A phenylalanine set among helical leucines and alanines marked the binding site on the target, an alginate biosynthesis protein from Xanthomonadaceae. All structures and binding outcomes described here were predicted by computer, and none was measured.

Target sequence: MQRNPLQAEHILMDLADLFRAALGGPDQVTLEAELTLTRRYLEIEQARLGERLTVHWDLPSPLPTIQTPLLSIQPLVENAICHGIEPSLTGGLVRIQVQALAREVRIEIRNPMPMSKARPVRSHQLGLQAVRARLAALGSGRAQLLTSQQGDDYVSTIHLPAEE

Starting binder sequence: HRKMTKKEKEKEKARLIKKREQLRKETREKELKAIDYARNGAHSDEEFLKALEKLLEMYRVFRRKDREIELELAEI

Modelled complex:
């Protein structure tokens, strides 16, 4: 018997919570709530991928009190796993960083994507389009998702205007 | 170039909303069965991990289909 029953039950509870949020959650949540949901997703992937997945959280304490669309951050982390970690035999590091700046909150997701293997994938682009649409629906006009290749890393950054 | 009428737009919105509701209903039913199997029917670590992978794939498929409908609704 290799499975820890308490870990297995916690993983299944996290999955149930992910489905519950996706099937009927509100349009907007606090940044803290979205990051909590994202952490549950990453805990499930950590259980599946083992040592191939390393996750580093770089968050201010306290987190900024700001609203974000539900499922605006988790899809970027899903893309990081599916397109950055799973294709690699050795896996890698996914970094989630939040910066509270004077006029914006910036959320950055970084994953490995060696330039020799970088290739646009349709499912990746559809996920990005959905996040962009949800950010546009906020009505602020300045919320946006930007992506770039930075050396051997793929970087996705959400810019949320801070309240003035 | 012919724009959709207000009536045509409302009909297409209703179709997409119904499609999204059906997708969500079907996904909820499958999720509950798959969770039950993972909890009660998977008796080895291999079976549990396979069940977990199936649940994650169901989640990803749902998310993709739901996002496609969301984007179609936004275009109307």
């Amino acid at each position: 018997m290799q499975r820890n029953p308490l870990q297995a039950e916690h993983i299944l509870m996290d999955l149930a919570d992910l489905f519950r949020a996706a099937l009927g959650g509100p349009d907007q949540v606090t940044l803290e709530a979205e990051l909590t949901l994202t952490r549950r997703y990453l805990e499930i992937e950590q259980a599946r991928l083992g040592e191939r997945l390393t996750v580093h959280w770089d968050l201010p304490s306290p987190l900024p009190t700001i609203q974000t669309p539900l499922l605006s951050i988790q899809p970027l982390v899903e893309n990081a796993i599916c397109h950055g970690i799973e294709p690699s035999l050795t896996g890698g590091l996914v970094r989630i960083q939040v910066q509270a700046l004077a006029r914006e909150v910036r959320i950055e997701i970084r994953n490995p994507m060696p330039m020799s293997k970088a290739r646009p994938v349709r499912s990746h682009q559809l996920g990005l389009q959905a996040v962009r649409a949800r950010l546009a629906a906020l009505g602020s006009g300045r919320a946006q998702l930007l992506t770039s290749q930075q050396g051997d890393d793929y970087v996705s950054t959400i810019h949320l205007p801070a309240e003035e | 170039h012919r724009k959709m009428t207000k009536k045509e737009k409302e009909k297409e919105k209703a179709r997409l909303i119904k499609k999204r509701e059906q997708l969500r209903k079907e996904t909820r039913e499958k999720e509950l069965k798959a969770i039950d199997y993972a909890r009660n029917g998977a008796h080895s670590d291999e079976e549990f991990l396979k069940a977990l992978e199936k649940l994650l794939e169901m989640y990803r498929v749902f998310r993709r289909k739901d996002r496609e409908i969301e984007l179609e609704l936004a275009e109307i």

The 76-residue minibinder laid two helices across this phenylalanine, target F19, and reached charged residues on either side. Each mutant was made from the best design so far, the incumbent, and compared with it. Swaps always refer to the binder.

The first mutant combined R24Y and L49F. R24 had rested on target L23 and hydrogen-bonded to its backbone, while L49 had no steady partner. The binder ended up with weaker predicted binding. Y24 kept the packing without the hydrogen bond, F49 met target M1, and binder A42 lost its bond to target R3. Neither swap could be singled out as the cause.

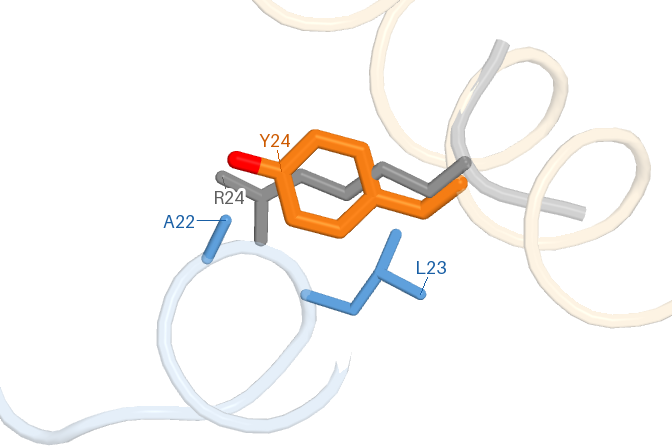
R24Y beside target A22 and L23, with the old side chain gray, the new one orange and target residues blue. Throughout, dashed lines are the polar contacts of just the one model drawn; the discussion ignores those that don't recur across predictions.

E31Y and L52I replaced a glutamate lying on target F19 and a leucine touching target I11, L15 and I44. Predicted binding surpassed that of the incumbent, and both swaps were carried forward. Y31 spread over target A16, F19 and L23, while I52 kept I11 and L15. An aromatic ring plausibly suited this nonpolar patch better than a carboxylate, although the swaps were not tested apart.

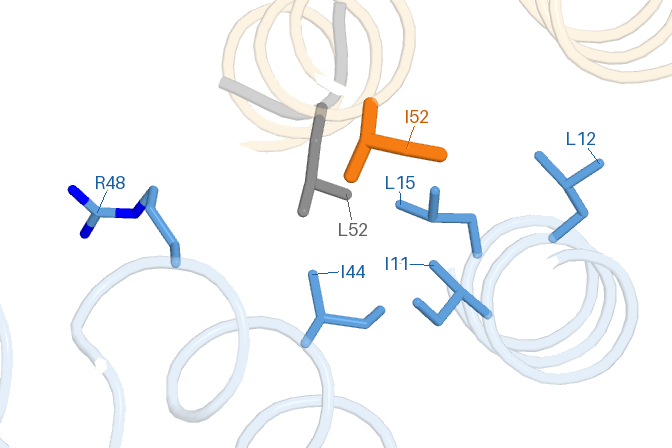
L52I among target I11, L15 and I44.

R24K, I35L, D45P and F48R came next. R24 and D45 had bonded to the target backbone at L23 and R3, I35 had touched target L12, and F48 had covered target A8 and L12. The set appeared to leave modelled binding unchanged. Both hydrogen bonds disappeared, L35 stayed on L12, and the new arginine only grazed the target, suggesting that those bonds and the F48 ring were dispensable.

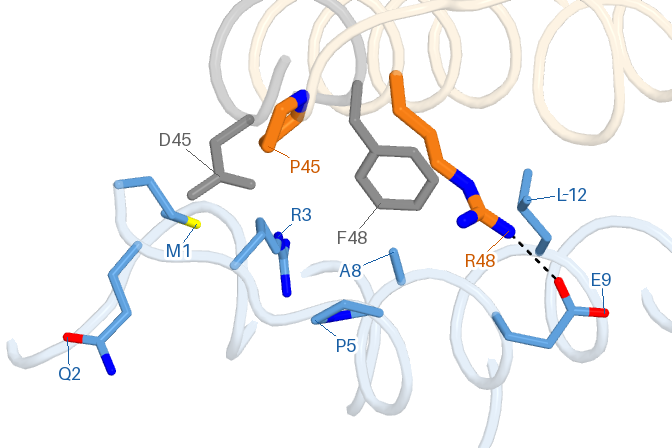
F48R and D45P near target R3, A8 and L12.

R24I, R39V, F48I and Y59W altered the contacts of R24 and F48, the salt bridge from R39 to target E9, and a tyrosine that lay on target L18 and F19 and hydrogen-bonded to Q74. With these introduced, the computed verdict was severe impairment. V39 and I48 largely disengaged, and I24 kept only packing. W59 reached target A22 but lost the Q74 bond, while binder R63 lost its bridge to target E78. The combined polar losses may have been responsible.

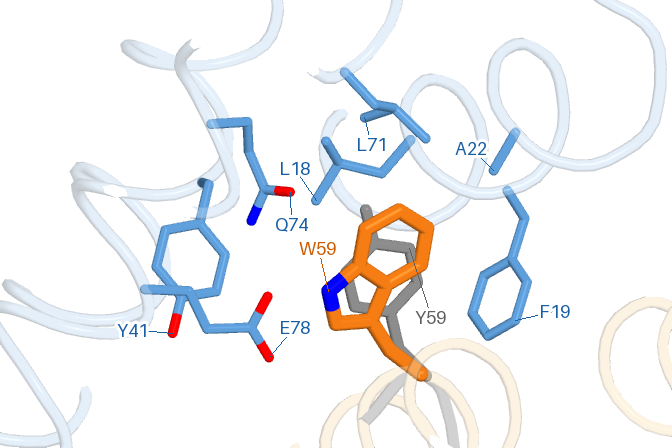
Y59W among target L18, F19, Q74 and E78.

Another mutant carried Y31K, R39L, S44Y and F62L. Y31 had covered the target's F19 patch, R39 had paired with target E9, S44 had been free, and F62 had touched target A22 and L23. Predicted binding ended up far worse. K31 retained only F19 and L39 lost the salt bridge, although Y44 and L62 found extra contacts. Returning a charge to the nonpolar patch probably contributed.

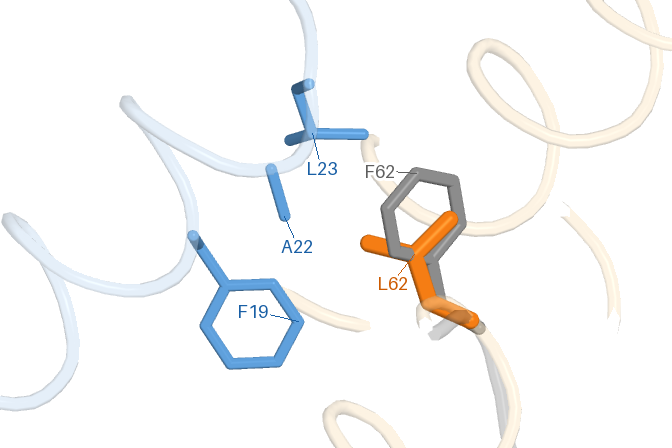
F62L against target F19, A22 and L23.

R24W, H43N, Y59D and F62M replaced an unengaged loop histidine and side chains that lined the target from L18 to L23, including the tyrosine bonded to target Q74. Modelled binding trailed that of the incumbent by a wide margin. The mutant could not be placed reliably, so its contacts were unknown. Burying aspartate against target L18 and F19 was one plausible cost.

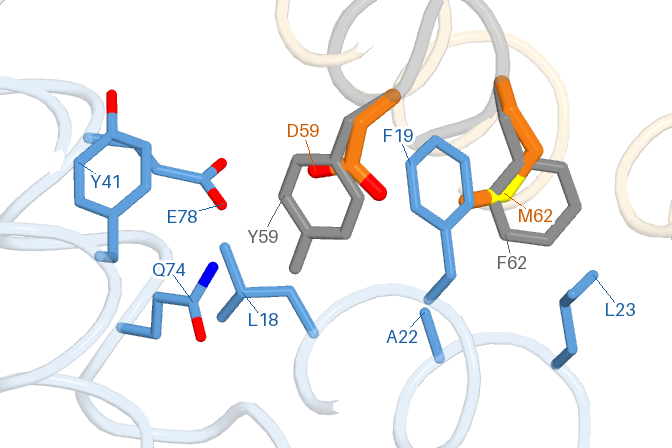
Y59D and F62M, overlaid on the incumbent's pose, near target L18, F19 and L23.

R24V, I35Y, I52V and Y59N changed residues that had touched, respectively, target L23, L12, the I11 and L15 pair, and the surface formed by L18, F19 and Q74. Together they appeared to impair predicted binding greatly. Again no dependable arrangement emerged. A small polar asparagine would be unlikely to replace the tyrosine's packing, but the other swaps could also have mattered.

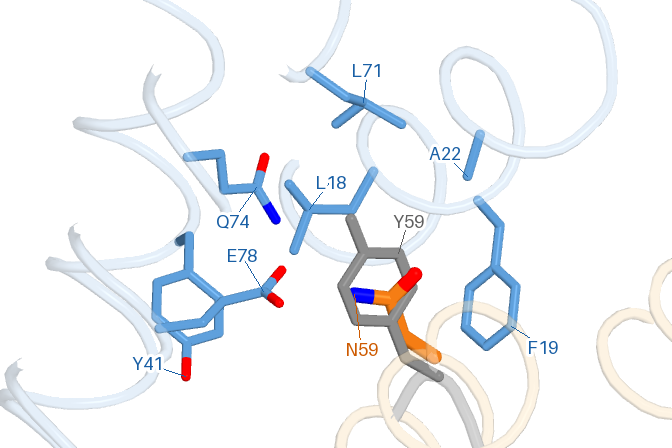
Y59N, overlaid on the incumbent's pose, near target L18, F19 and Q74.

H43M, D45W, I52W and E70D were then combined. H43 had been free, D45 had bonded to target R3, I52 had touched target I11 and L15, and E70 had paired with target R134. The computed verdict was a large loss of binding. W52 left L15 for target A47 and R48, W45 lay on target N4 and A8, and D70 kept the salt bridge without its packing. The bulky tryptophans may have disturbed the seating of the second helix.

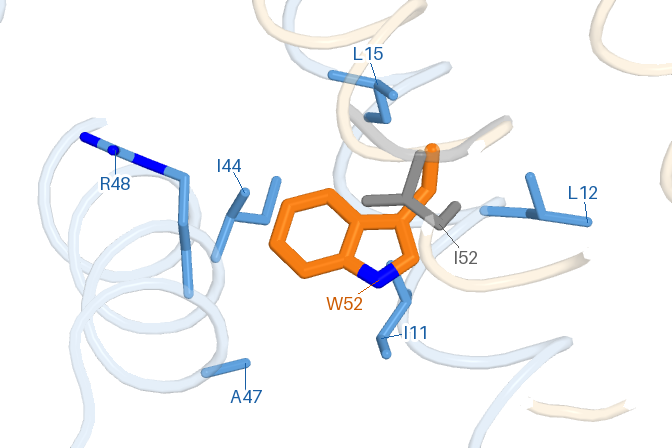
I52W among target I11, L15, A47 and R48.

S44L and F62Y changed a free loop serine and the ring resting on target A22 and L23. The binder was predicted to bind about as well as before. L44 remained unengaged, while Y62 kept the packing and bonded to the backbone of A22. That bond may only have repaid the cost of removing water from the hydroxyl.

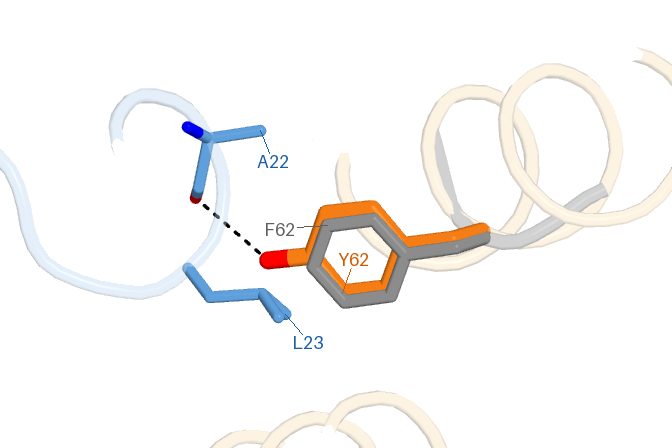
F62Y beside target A22 and L23.

In the I52V and L56F mutant, the old isoleucine had touched target I11 and L15, and the old leucine target I44. Computed binding resembled that of the incumbent. F56 extended to target L15, Y41, E45 and R48, but binder residues 52 and 55 left L15, and binder R60 lost its bridge to E45. Gains and losses perhaps cancelled.

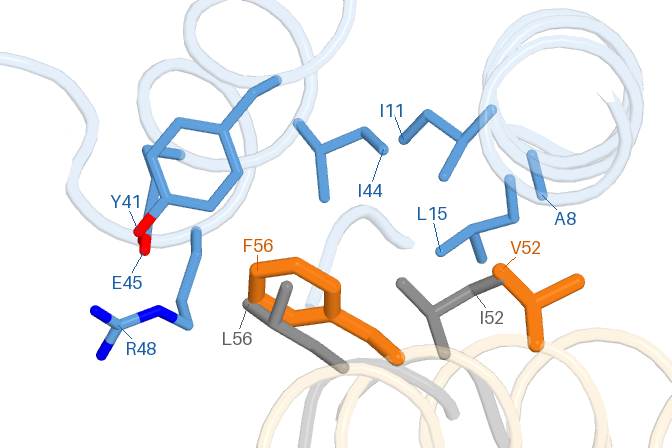
L56F and I52V near target I11, L15, Y41 and I44.

R28L and D45Q replaced an arginine lying on target L23 and the aspartate bonded to target R3. The pair appeared to weaken predicted binding. L28 still met L23, Q45 scarcely reached R3, and binder Y31 and A38 lost contact with target L23 and L12, respectively. Because the R3 bond had been lost harmlessly in the mutant containing D45P, these indirect packing losses seemed the likelier explanation.

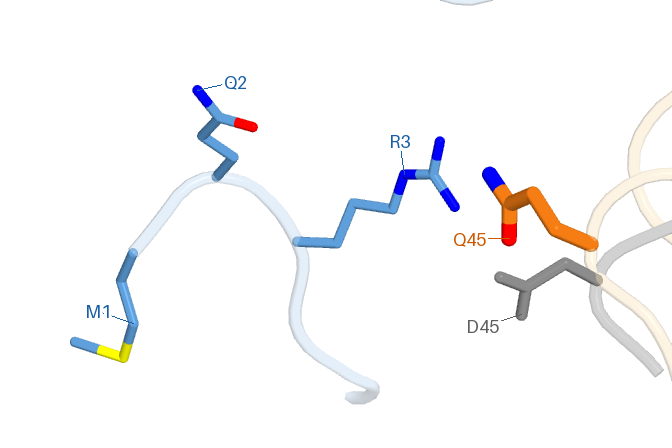
D45Q beside target M1, Q2 and R3.

F48Q, L49V, K50R and R60K followed. F48 had covered target A8 and L12, L49 and K50 had lacked steady partners, and R60 had bridged to target E45 and E86. The predicted verdict was improved binding, and this mutant became the incumbent. Q48 kept A8, V49 reached target R3, and R50 stayed free. K60 preserved the salt bridges and added packing on target Y41. Lysine may have fitted this acidic site more neatly, but no swap was isolated.

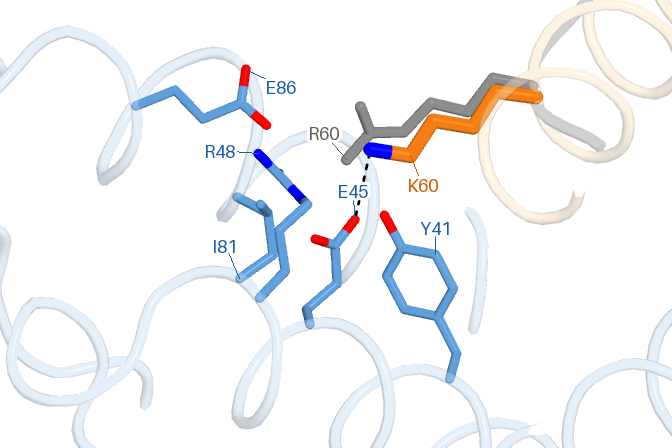
R60K among target Y41, E45, R48 and E86.

L56I, R63M, E70I and L71V lay along the second helix. L56 had touched target L15 and I44, R63 and E70 had paired with target E78 and R134, and binder L71 had met target L126 and Q129. Modelled binding ended up about the same. I56 kept its partners and the salt bridges vanished, but I70 lay against R134 and, like V71, reached target A130. Nonpolar contact apparently compensated.

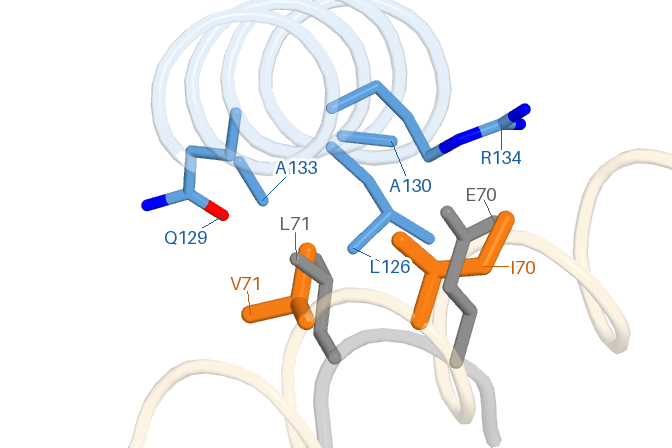
L71V and E70I near target L126, Q129, A130 and R134.

R24K and L56I revisited the arginine bonded to target L23 and the leucine on target L15 and I44. Expected binding was similar to the incumbent's. K24 kept its packing without the hydrogen bond, and I56 retained the same partners, again suggesting that this bond added little.

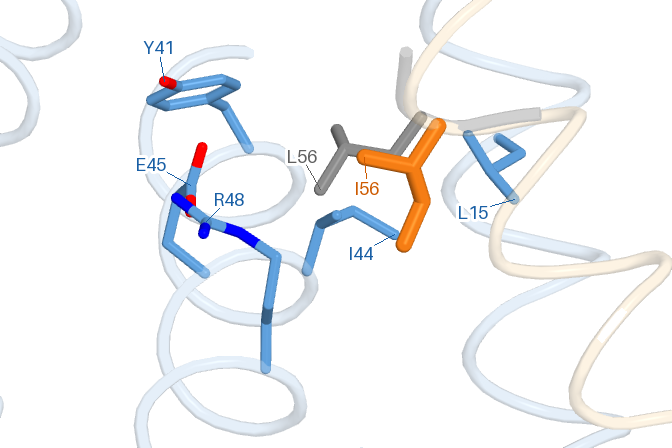
L56I beside target L15 and I44.

R24K was also paired with R63M. R24 had bonded to target L23, while R63 had touched target L71 and bridged to E78, close to the positive R134. The swaps appeared to have no effect on computed binding. Both new residues kept only packing, and binder Y59 settled against target Q74. Relief of repulsion from R134 may have offset the lost bridge.

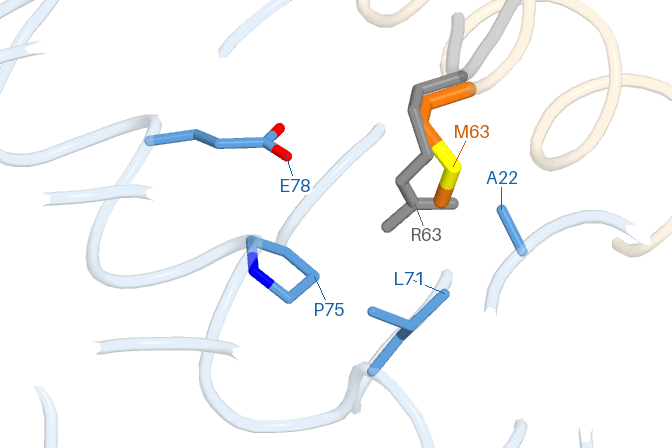
R63M near target L71, P75 and E78.

R63M and E70I together replaced the residues that had bridged to target E78 and R134. The verdict for predicted binding was no change. M63 rested on target L71 and I70 on R134, so hydrocarbon contact seemed an adequate substitute for charge pairing at these positions.

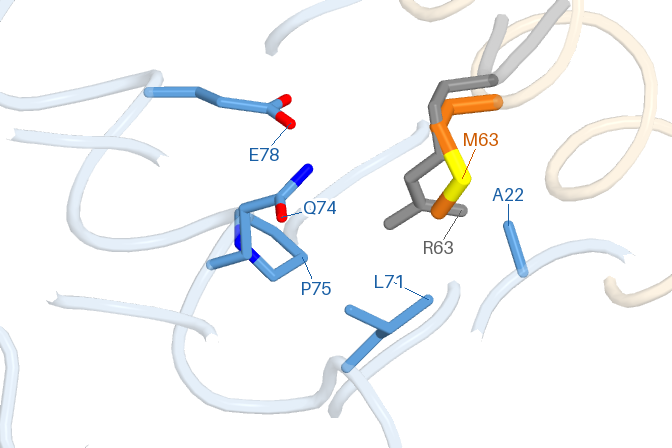
R63M among target A22, L71, Q74 and E78.

A38Y and L71Y put tyrosines in place of an alanine on target L12 and a leucine on target L126 and Q129. The binder ended up with poorer modelled binding. Y38 made no lasting contact, whereas Y71 kept its partners, although binder R67 left L126. The ring may have been too large for the alanine's place.

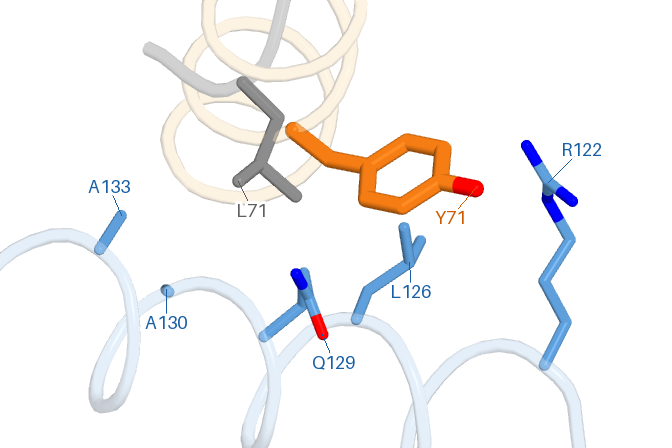
L71Y near target L126, Q129 and A130.

L56M, Y59G, F62W and R67Q came together. On the target, L56 had touched L15 and I44, Y59 had engaged L18, F19 and Q74, F62 had covered A22 and L23, and R67 had bridged to E78. Predicted binding fell far behind the incumbent's. M56 and W62 gained contacts, but G59 held none and Q67 lost the bridge. Removal of the tyrosine was a likely contributor, and glycine may also have loosened the helix.

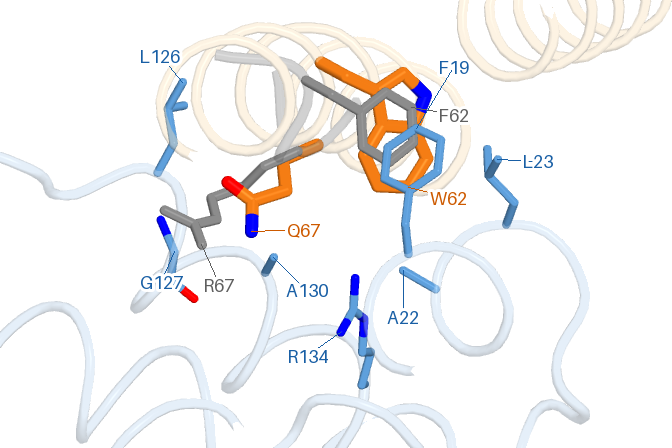
R67Q and F62W near target F19, L23, L126 and A130.

Q48M, K60H, E68L and E70R changed residues that had touched target A8, bridged to target E45 and E86, lain on target L126 and paired with target R134, respectively. They appeared to impair computed binding. M48 and L68 kept their partners. H60 bonded to target Y41 but lost the salt bridges, and R70 put a positive charge beside R134. Either electrostatic change could have explained the decline.

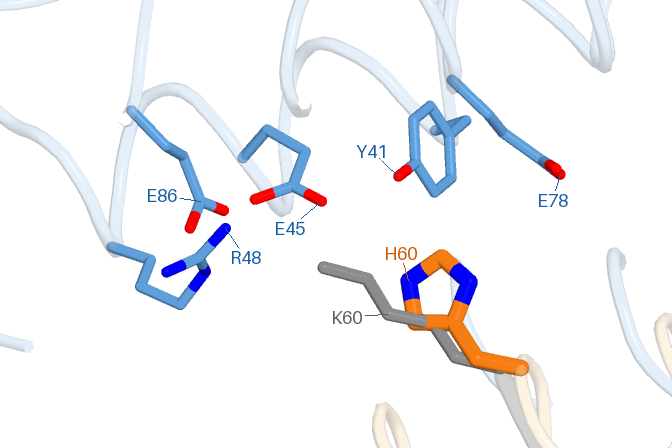
K60H among target Y41, E45, E78 and E86.

The best design overall carried E31Y, F48Q, L49V, K50R, L52I and R60K. It was predicted to bind better than the starting binder, and its interface was modelled with confidence.

Final binder sequence: HRKMTKKEKEKEKARLIKKREQLRKETREKYLKAIDYARNGAHSDEEQVRAIEKLLEMYKVFRRKDREIELELAEI

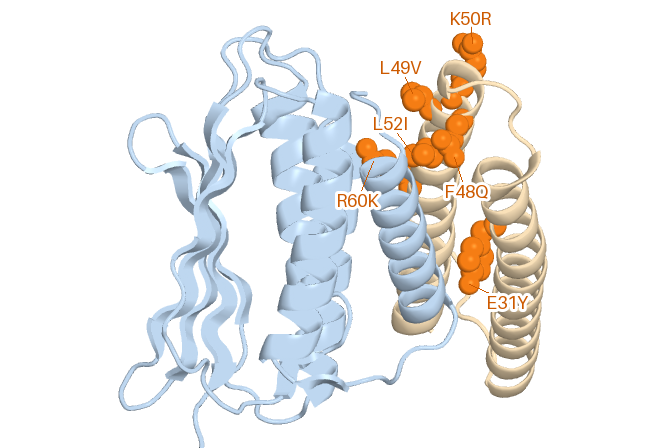
The final complex, with the target pale blue, the binder pale orange and side chains that differ from the start as orange spheres.

Taken together, the predictions favored nonpolar cover for the target helix from L12 to L23: tyrosine at binder position 31, phenylalanine or tyrosine at 62, moderate aliphatic side chains at 52 and 55, and a hydrophobic residue at 56. Tyrosine at 59 appeared central, packing on target L18 and F19 while bonding to Q74. Every mutant that replaced it had far worse predicted binding, though each carried other swaps. Around this core, the favored designs kept lysine or arginine at binder position 60 for target E45 and E86, and arginines at 39 and 67 for target E9 and E78.

The predictions tolerated lysine at binder position 24, polar residues at 48 and nonpolar ones at 63 and 70. They disfavored combinations that removed Y59, put a charge at 31, placed bulky rings at 38 or 52, dropped the positive charge at 39, 60 or 67, or set an arginine at 70 against target R134.